# Changing a minibinder against 4-carboxymuconolactone decarboxylase

The target is 4-carboxymuconolactone decarboxylase from Propionibacteriaceae.

Target sequence: MTNRINIHKTNKLGIAAVLGMEAYNRRGMDAGLKELVVLRASLLNDCRYCIAMHRRDATKRGETAERLDAVADWPQHRELFTPAEQVALEFTDAVTRIHGEESVPDELYDRVQAAFGEAGTGHLLLTIATINVWNRLAISTRMDPATLEP

Starting binder sequence: RKLSREEFRKKLERLAELAREEHPNDPDFVEGVQAAVNFADANYDLIAKADPDFLESFLELIEERIEKGRLQ

The two are predicted to dock like this:
């Protein structure tokens, strides 16, 4: 058993910088869409802490259990998501799995920009990048889902 | 509408106070909120010039995280 740091305690200023990214992202991102994106990235990274947190947050915002359960295999449940949501989830998959310069093909990028516009594409990309930061911090320091308040 | 430096600082100070009031037995969380408000105050001039709407967005985010008792 490894005793790992509490990065929220040991690196407070670094955490504050990540919160700055979140504050920027809130301005340009539909809150409902954001919840789907951050849950999907967390599922892809298997961040149990982040999955528990984002399911709670989305539920409190009024998201249905049916849609939240469907995020894990969303291509099998496309009818539960709007076209824009499907494009965002596809982009989330590609950006979260980024591995080399062709990880986001031109065809996908063009559909993202058509759905969200220039500014919206940037906000979505930064949102995906930011949740991937949180996933990496939580996983690497073994944050425990049991510490989340009910 | 763009918050002035003084208005923003006053709102940040109230959030730090709120964190202490709502989470008196969690000093690590309270110190985390304090670090976040200090970071935002130190960068007011850059933020207000580049993206003044960020000022309100940051305040809203921190208030939400105080309610939740966690920074993420």
């Amino acid at each position: 058993m490894t005793n790992r740091i509490n990065i929220h305690k040991t690196n407070k200023l670094g955490i504050a910088a990540v919160l700055g990214m979140e504050a920027y992202n809130r301005r340009g991102m539909d809150a409902g869409l954001k919840e789907l994106v951050v849950l999907r990235a967390s599922l892809l990274n298997d961040c149990r802490y982040c999955i528990a947190m984002h399911r709670r947050d989305a539920t409190k915002r009024g998201e249905t259990a049916e849609r939240l359960d469907a995020v894990a295999d969303w291509p099998q449940h496309r009818e539960l998501f709007t076209p824009a949501e499907q494009v965002a989830l596809e982009f989330t998959d590609a950006v979260t799995r980024i591995h080399g310069e062709e990880s986001v093909p031109d065809e996908l990028y063009d559909r993202v920009q058509a759905a969200f516009g220039e500014a919206g594409t940037g906000h979505l990309l930064l949102t995906i990048a930011t949740i991937n930061v949180w996933n990496r911090l939580a996983i690497s320091t073994r944050m425990d889902p049991a510490t989340l308040e009910p | 509408r763009k918050l002035s430096r003084e208005e923003f600082r006053k709102k940040l100070e109230r959030l730090a106070e709120l964190a202490r009031e709502e989470h008196p037995n969690d000093p690590d969380f309270v110190e985390g909120v304090q670090a976040a408000v200090n970071f935002a105050d130190a960068n007011y001039d850059l933020i207000a010039k580049a993206d003044p709407d960020f000022l309100e967005s940051f305040l809203e985010l921190i208030e939400e995280r105080i309610e939740k008792g966690r920074l993420q």

Every structure and outcome here is a computer prediction, and none is measured in a laboratory.

## Step 1: Asp28 to Ser, Ala35 to Val

In the binder's second helix, Asp28 forms a salt bridge with target Lys9, and Ala35 touches target Lys12. What happens when they become Ser and Val?

Predicted affinity rises, and this design becomes the incumbent. Ser28 hydrogen-bonds to target Lys12, and Val35 additionally reaches target Leu13. These gains may outweigh the salt bridges lost at binder positions 28 and 31, though neither change is tested alone.

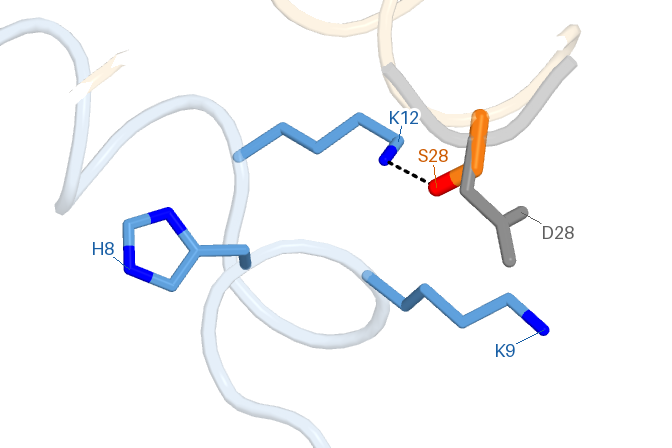
Asp28 to Ser beside target His8, Lys9 and Lys12, with the old side chain gray, the new one orange and target residues blue. Dashes in these pictures mark polar contacts in a single prediction; the text goes by what most predictions agree on, which may be fewer bonds.

## Step 2: Leu61 to Tyr

Leu61, in the binder's third helix, rests against target Leu19, Glu22, Ala23 and Arg26. How does Tyr compare?

It is predicted to impair binding, so Leu stays. Tyr meets the same residues, but binder Arg65 loses its salt bridge to target Glu22, perhaps displaced by the larger ring.

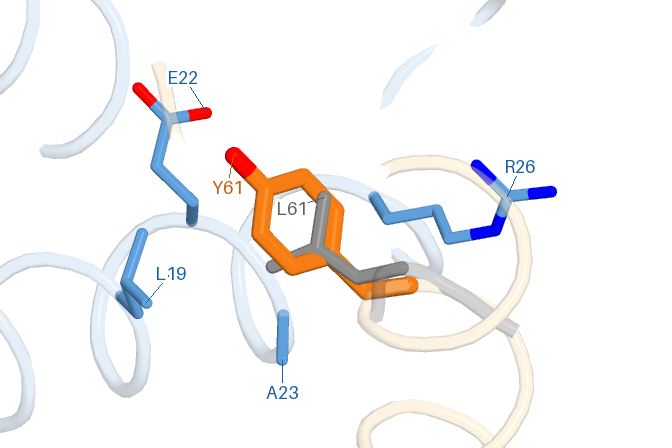
Leu61 to Tyr among target Leu19, Glu22, Ala23 and Arg26.

## Step 3: Val30 to Ala, Phe58 to Tyr

The binder's second-helix Val30 makes no lasting contact with the target, while its third-helix Phe58 touches target Ala23. What do Ala and Tyr bring?

Predicted binding is improved, and both carry forward. Ala30 stays off the interface, while Tyr58 also covers target Gly20. Glycine plausibly leaves room for the longer side chain, but either change could be responsible.

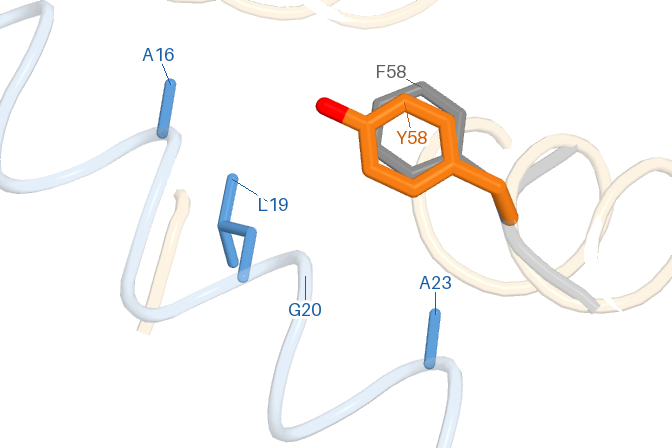
Phe58 to Tyr near target Ala16, Leu19, Gly20 and Ala23.

## Step 4: Phe54 to Val

Phe54, in the binder's third helix, lies across target Gly20, Ala23 and Tyr24. What follows from exchanging it for Val?

Predicted affinity rises sharply, giving a new incumbent. On the target, Val54 keeps Ala23 and Tyr24 and trades Gly20 for Arg27. A compact side chain may let the helix settle better here.

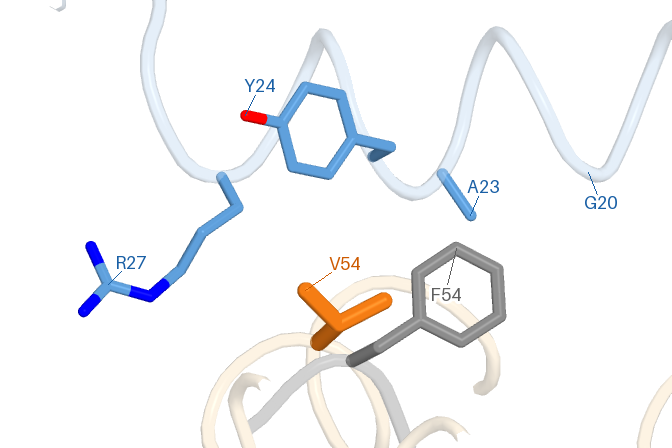
Phe54 to Val facing target Gly20, Ala23, Tyr24 and Arg27.

## Step 5: Asp51 to Asn

Asp51, in a binder loop, forms a salt bridge with target Arg27. How does Asn fare?

The change is computed to be unfavorable and is dropped. Asn51 only grazes target Tyr24, and binder Asp53 also loses its bridge to Arg27, while binder Glu60 switches from target Arg26 to Arg27. The negative charge appears to organize this network.

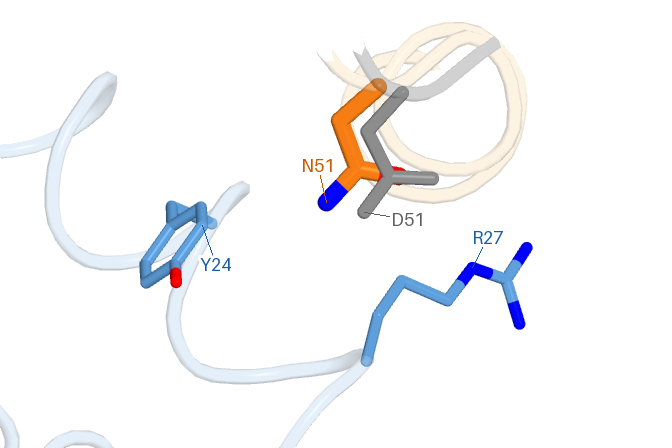
Asp51 to Asn with target Tyr24 and Arg27.

## Step 6: Lys68 to Ala, Leu71 to His

The binder's third-helix Lys68 pairs with target Asp57, and Leu71 in its tail loop contacts target Ile15 and Leu19. What is the effect of Ala and His?

Predicted binding is greatly reduced, and the incumbent stands. The variant cannot be placed reliably on the target, so its contacts are unknown. Removing a charge and making a hydrophobic residue more polar could each contribute.

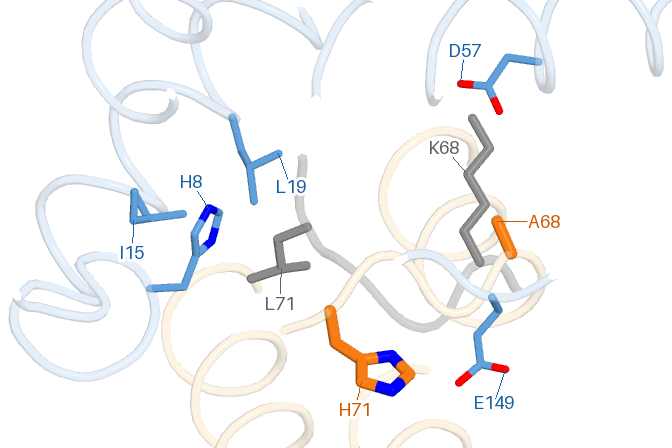
Lys68 to Ala and Leu71 to His, overlaid on the incumbent's pose near target Ile15, Leu19 and Asp57.

## Step 7: Gly32 to Lys

Gly32, in the binder's second helix, just brushes target Lys12. What does Lys do here?

It is predicted to be harmful and is discarded. Lys32 reaches target His8 and Lys12, but binder Ser28 loses its hydrogen bonds to Lys12, and binder Val35 leaves target Leu13. A long, positive side chain may crowd or repel the target lysine.

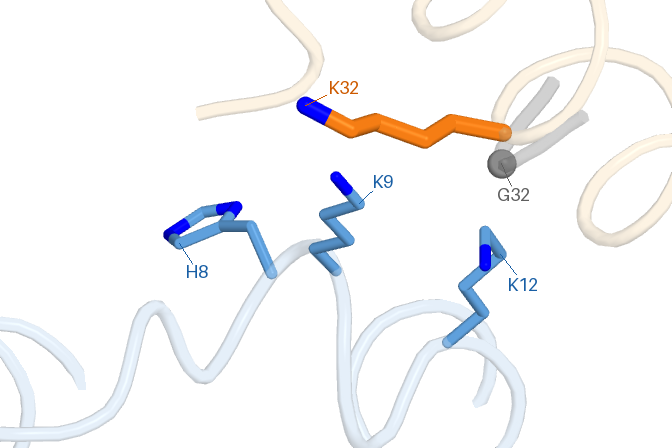
Gly32 to Lys beside target His8, Lys9 and Lys12.

## Step 8: Gly32 to Asn

Binder Gly32 still has only glancing contact with target Lys12. What does Asn do here?

It is predicted to be helpful and joins the incumbent. Asn32 hydrogen-bonds to target Lys12 and the backbone of target His8, which binder Leu71 now touches too. A short, neutral amide seems to add bonds without disturbing those of binder Ser28.

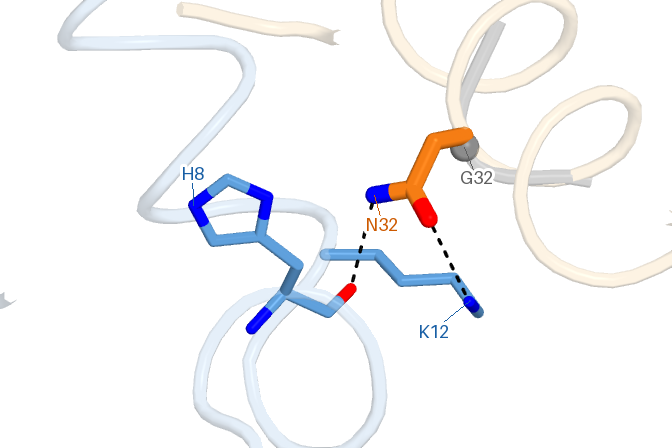
Gly32 to Asn beside target His8 and Lys12.

## Step 9: Glu64 to Gln, Gln72 to Ser

The binder's third-helix Glu64 bridges to target Arg26, and its terminal Gln72 lies against target Met53 and Trp134. How do Gln and Ser compare?

Predicted affinity falls steeply, so neither is kept. Gln64 scarcely reaches Arg26, Ser72 loses Met53, and binder Arg70 no longer pairs with target Asp57. Lost charge pairing and shorter reach probably both matter.

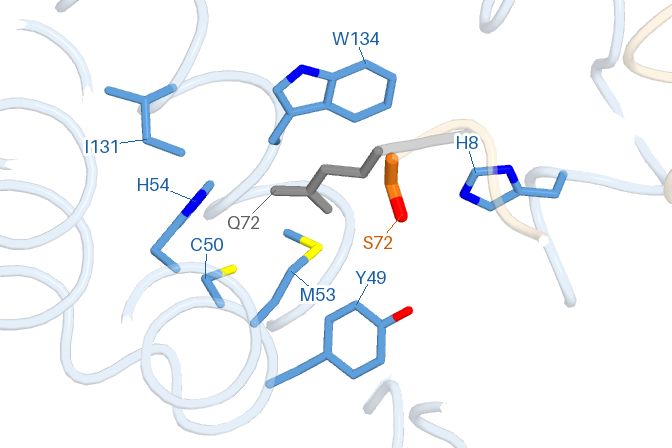
Gln72 to Ser near target Tyr49, Met53 and Trp134.

## Step 10: Gln72 to Leu

What if binder Gln72, which touches target Met53 and Trp134, becomes Leu?

Predicted binding is reduced, and Gln remains. Leu72 keeps both neighbors and adds target Tyr49, so the contacts do not explain the result.

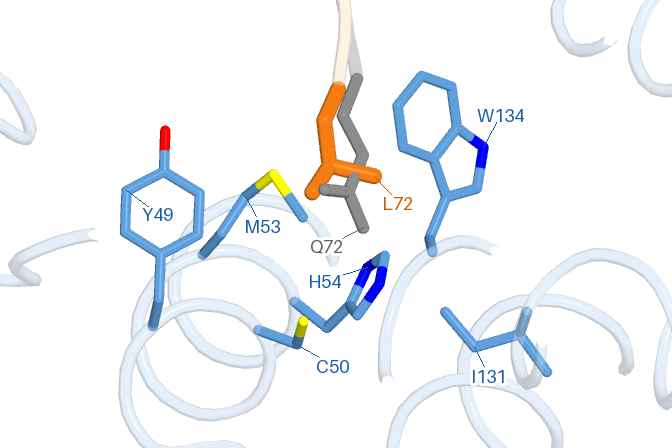
Gln72 to Leu among target Tyr49, Met53 and Trp134.

## Step 11: Ser57 to Ala, Gln72 to Phe

The binder's third-helix Ser57 touches target Arg27, while its Gln72 meets target Met53 and Trp134. What comes of Ala and Phe?

The pair is computed to be unfavorable and is set aside. Ala57 adds target Arg26, and Phe72 adds target Tyr49, Cys50 and Ile131. Binder Leu71 loses target His8, possibly because the tail shifts, but the contacts offer no clear cause.

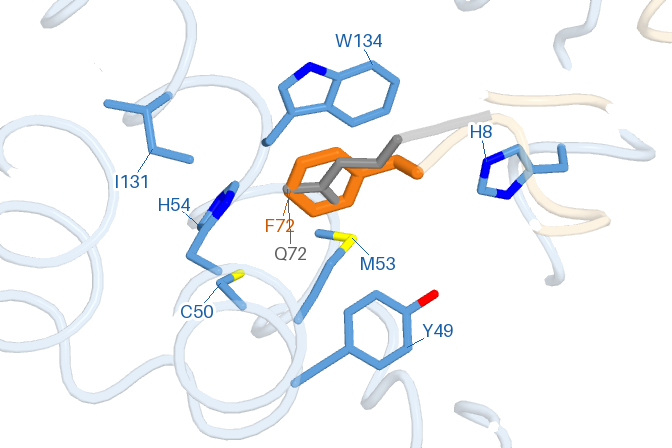
Gln72 to Phe among target Tyr49, Cys50, Met53, Ile131 and Trp134.

## Step 12: Ser57 to Tyr, Gln72 to Thr

With binder Ser57 against target Arg27 and binder Gln72 against target Met53 and Trp134, how do Tyr and Thr fare?

They are predicted to impair binding severely, leaving the incumbent in place. Tyr57 adds target Arg26, and Thr72 hydrogen-bonds to target Tyr49. Elsewhere, binder Ser28 and Asn32 lose some contacts around target Lys9 and Lys12, suggesting that the whole binder shifts.

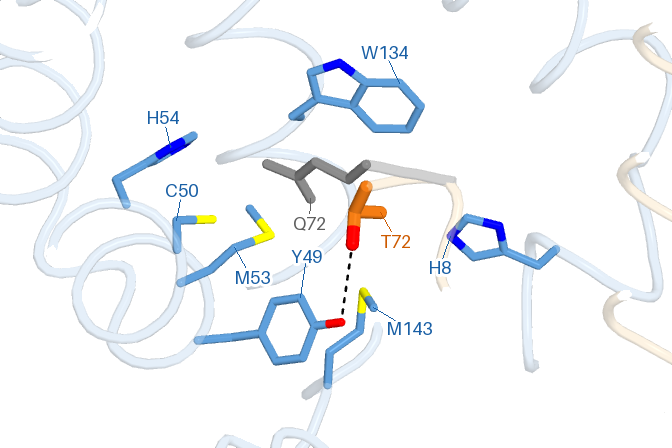
Gln72 to Thr near target Tyr49, Met53 and Trp134.

## Step 13: Arg70 to Tyr, Leu71 to Phe

In the binder's tail, Arg70 touches target Met53 and pairs with target Asp57, while Leu71 contacts target His8, Ile15 and Leu19. What happens with Tyr and Phe?

Predicted affinity falls, and both are dropped. Tyr70 hydrogen-bonds instead to the target backbone at Thr147 and Leu148, and Phe71 loses His8. The new bonds may not repay the lost salt bridge, although the two changes cannot be separated.

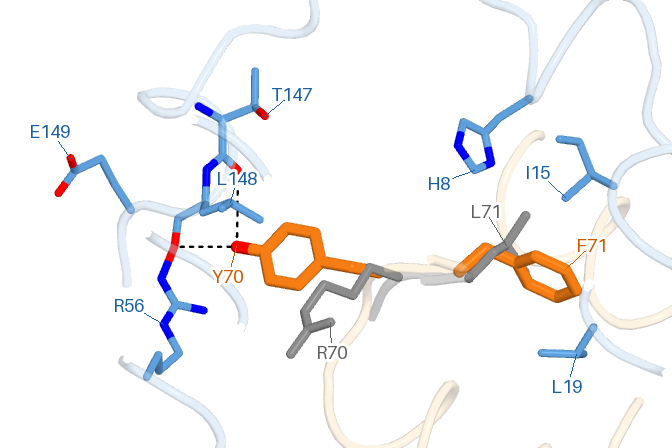
Arg70 to Tyr and Leu71 to Phe with target His8, Ile15, Leu19, Thr147 and Leu148.

## Step 14: Phe39 to Met, Tyr58 to Leu

The binder's second-helix Phe39 covers target Leu13, Ala16 and Ala17, and its Tyr58 covers target Gly20 and Ala23. How do Met and Leu compare?

Together they are computed to be strongly unfavorable, so both rings stay. Met39 keeps the same partners, but Leu58 loses Gly20 and binder Leu71 loses target His8. Broad rings may cover this stretch of mostly small residues better.

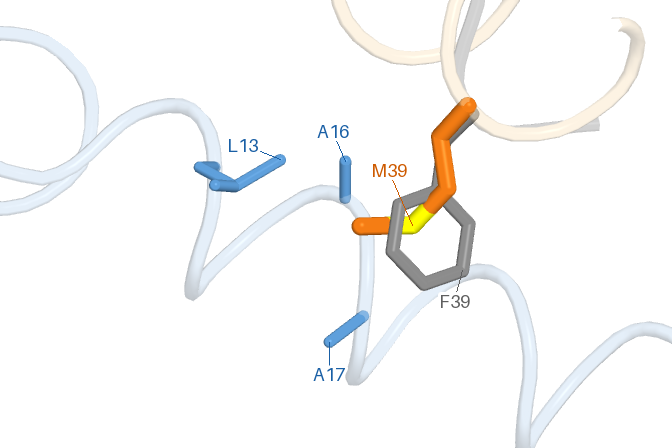
Phe39 to Met facing target Leu13, Ala16 and Ala17.

## Step 15: Gln72 to Arg

Binder Gln72 sits against target Met53 and Trp134. What is the effect of Arg?

It is predicted to be harmful, and the incumbent holds. Arg72 keeps both contacts and hydrogen-bonds to the Trp134 backbone, but binder Leu71 loses target Ile15. Accommodating the longer side chain may pull its neighbor out of place.

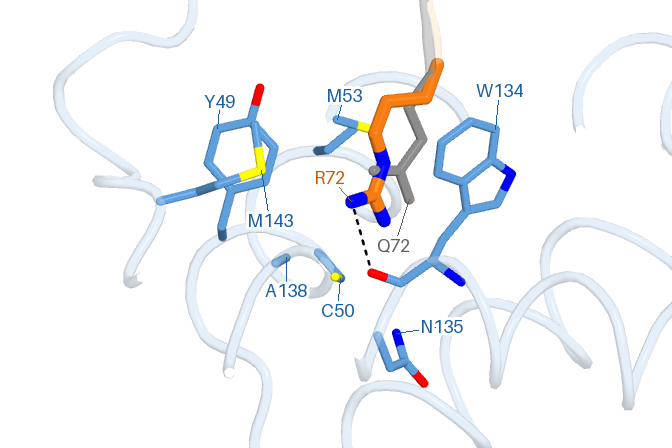
Gln72 to Arg near target Met53, Trp134 and Asn135.

## Step 16: Asp51 to Glu, Val54 to Met

Binder Asp51 pairs with target Arg27, and binder Val54 now touches target Tyr24 and Arg27. What do Glu and Met bring?

Predicted binding is much reduced, and neither carries forward. Glu51 keeps the salt bridge and reaches Tyr24, while Met54 trades Arg27 for target Ala23. As with Phe54, extra bulk may spoil the fit around Arg27, though Glu51 could share the blame.

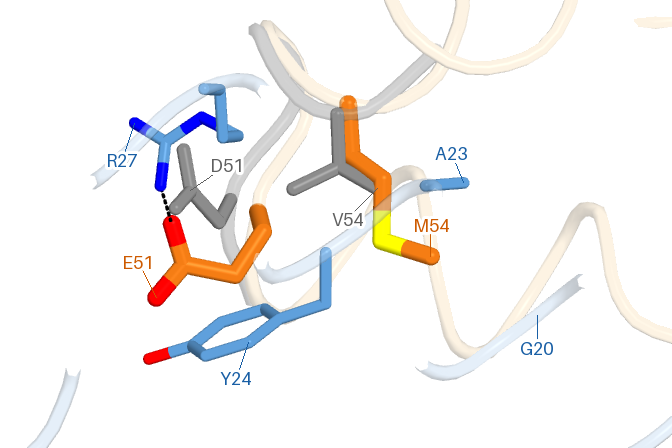
Asp51 to Glu and Val54 to Met facing target Gly20, Ala23, Tyr24 and Arg27.

## What the target wants from a binder

The best design is the incumbent from step 8, carrying Ser28, Ala30, Asn32, Val35, Val54 and Tyr58. Its interface is modelled with confidence, and its predicted binding is greatly improved over the start.

Final sequence: RKLSREEFRKKLERLAELAREEHPNDPSFAENVQVAVNFADANYDLIAKADPDVLESYLELIEERIEKGRLQ

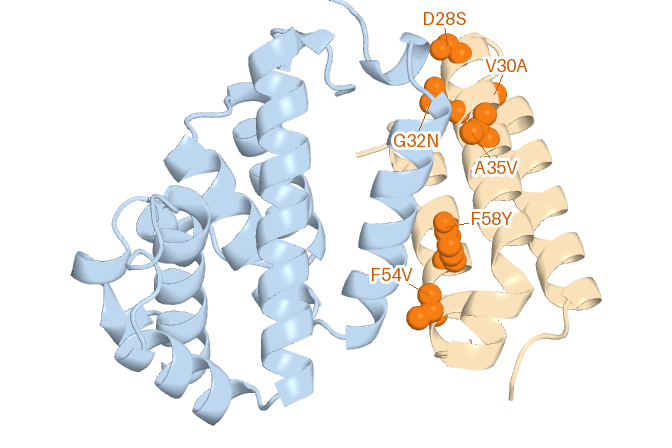
The final complex, with the target pale blue, the binder pale orange and side chains that differ from the start as orange spheres.

Near target His8, Lys9 and Lys12, the predictions favor short, neutral hydrogen-bonding residues at binder positions 28 and 32, with Val35 alongside. From target Leu13 to Tyr24, they favor nonpolar side chains matched in size: rings at binder positions 39 and 58, compact Val at 54, and Leu at 61 and 71.

They also favor complementary charges: binder Asp51 and Asp53 for target Arg27, binder Glu60 and Glu64 for target Arg26, binder Arg65 for target Glu22, and binder Lys68 and Arg70 for target Asp57. Against target Met53 and Trp134, they prefer binder Gln72.

The evidence is clearest at binder positions 32, 51, 54, 61 and 72, where changes are tested singly. There the predictions argue against Lys at 32, loss of charge at 51, bulky rings at 54 or 61, and Leu or Arg at 72, even when the replacement adds contacts.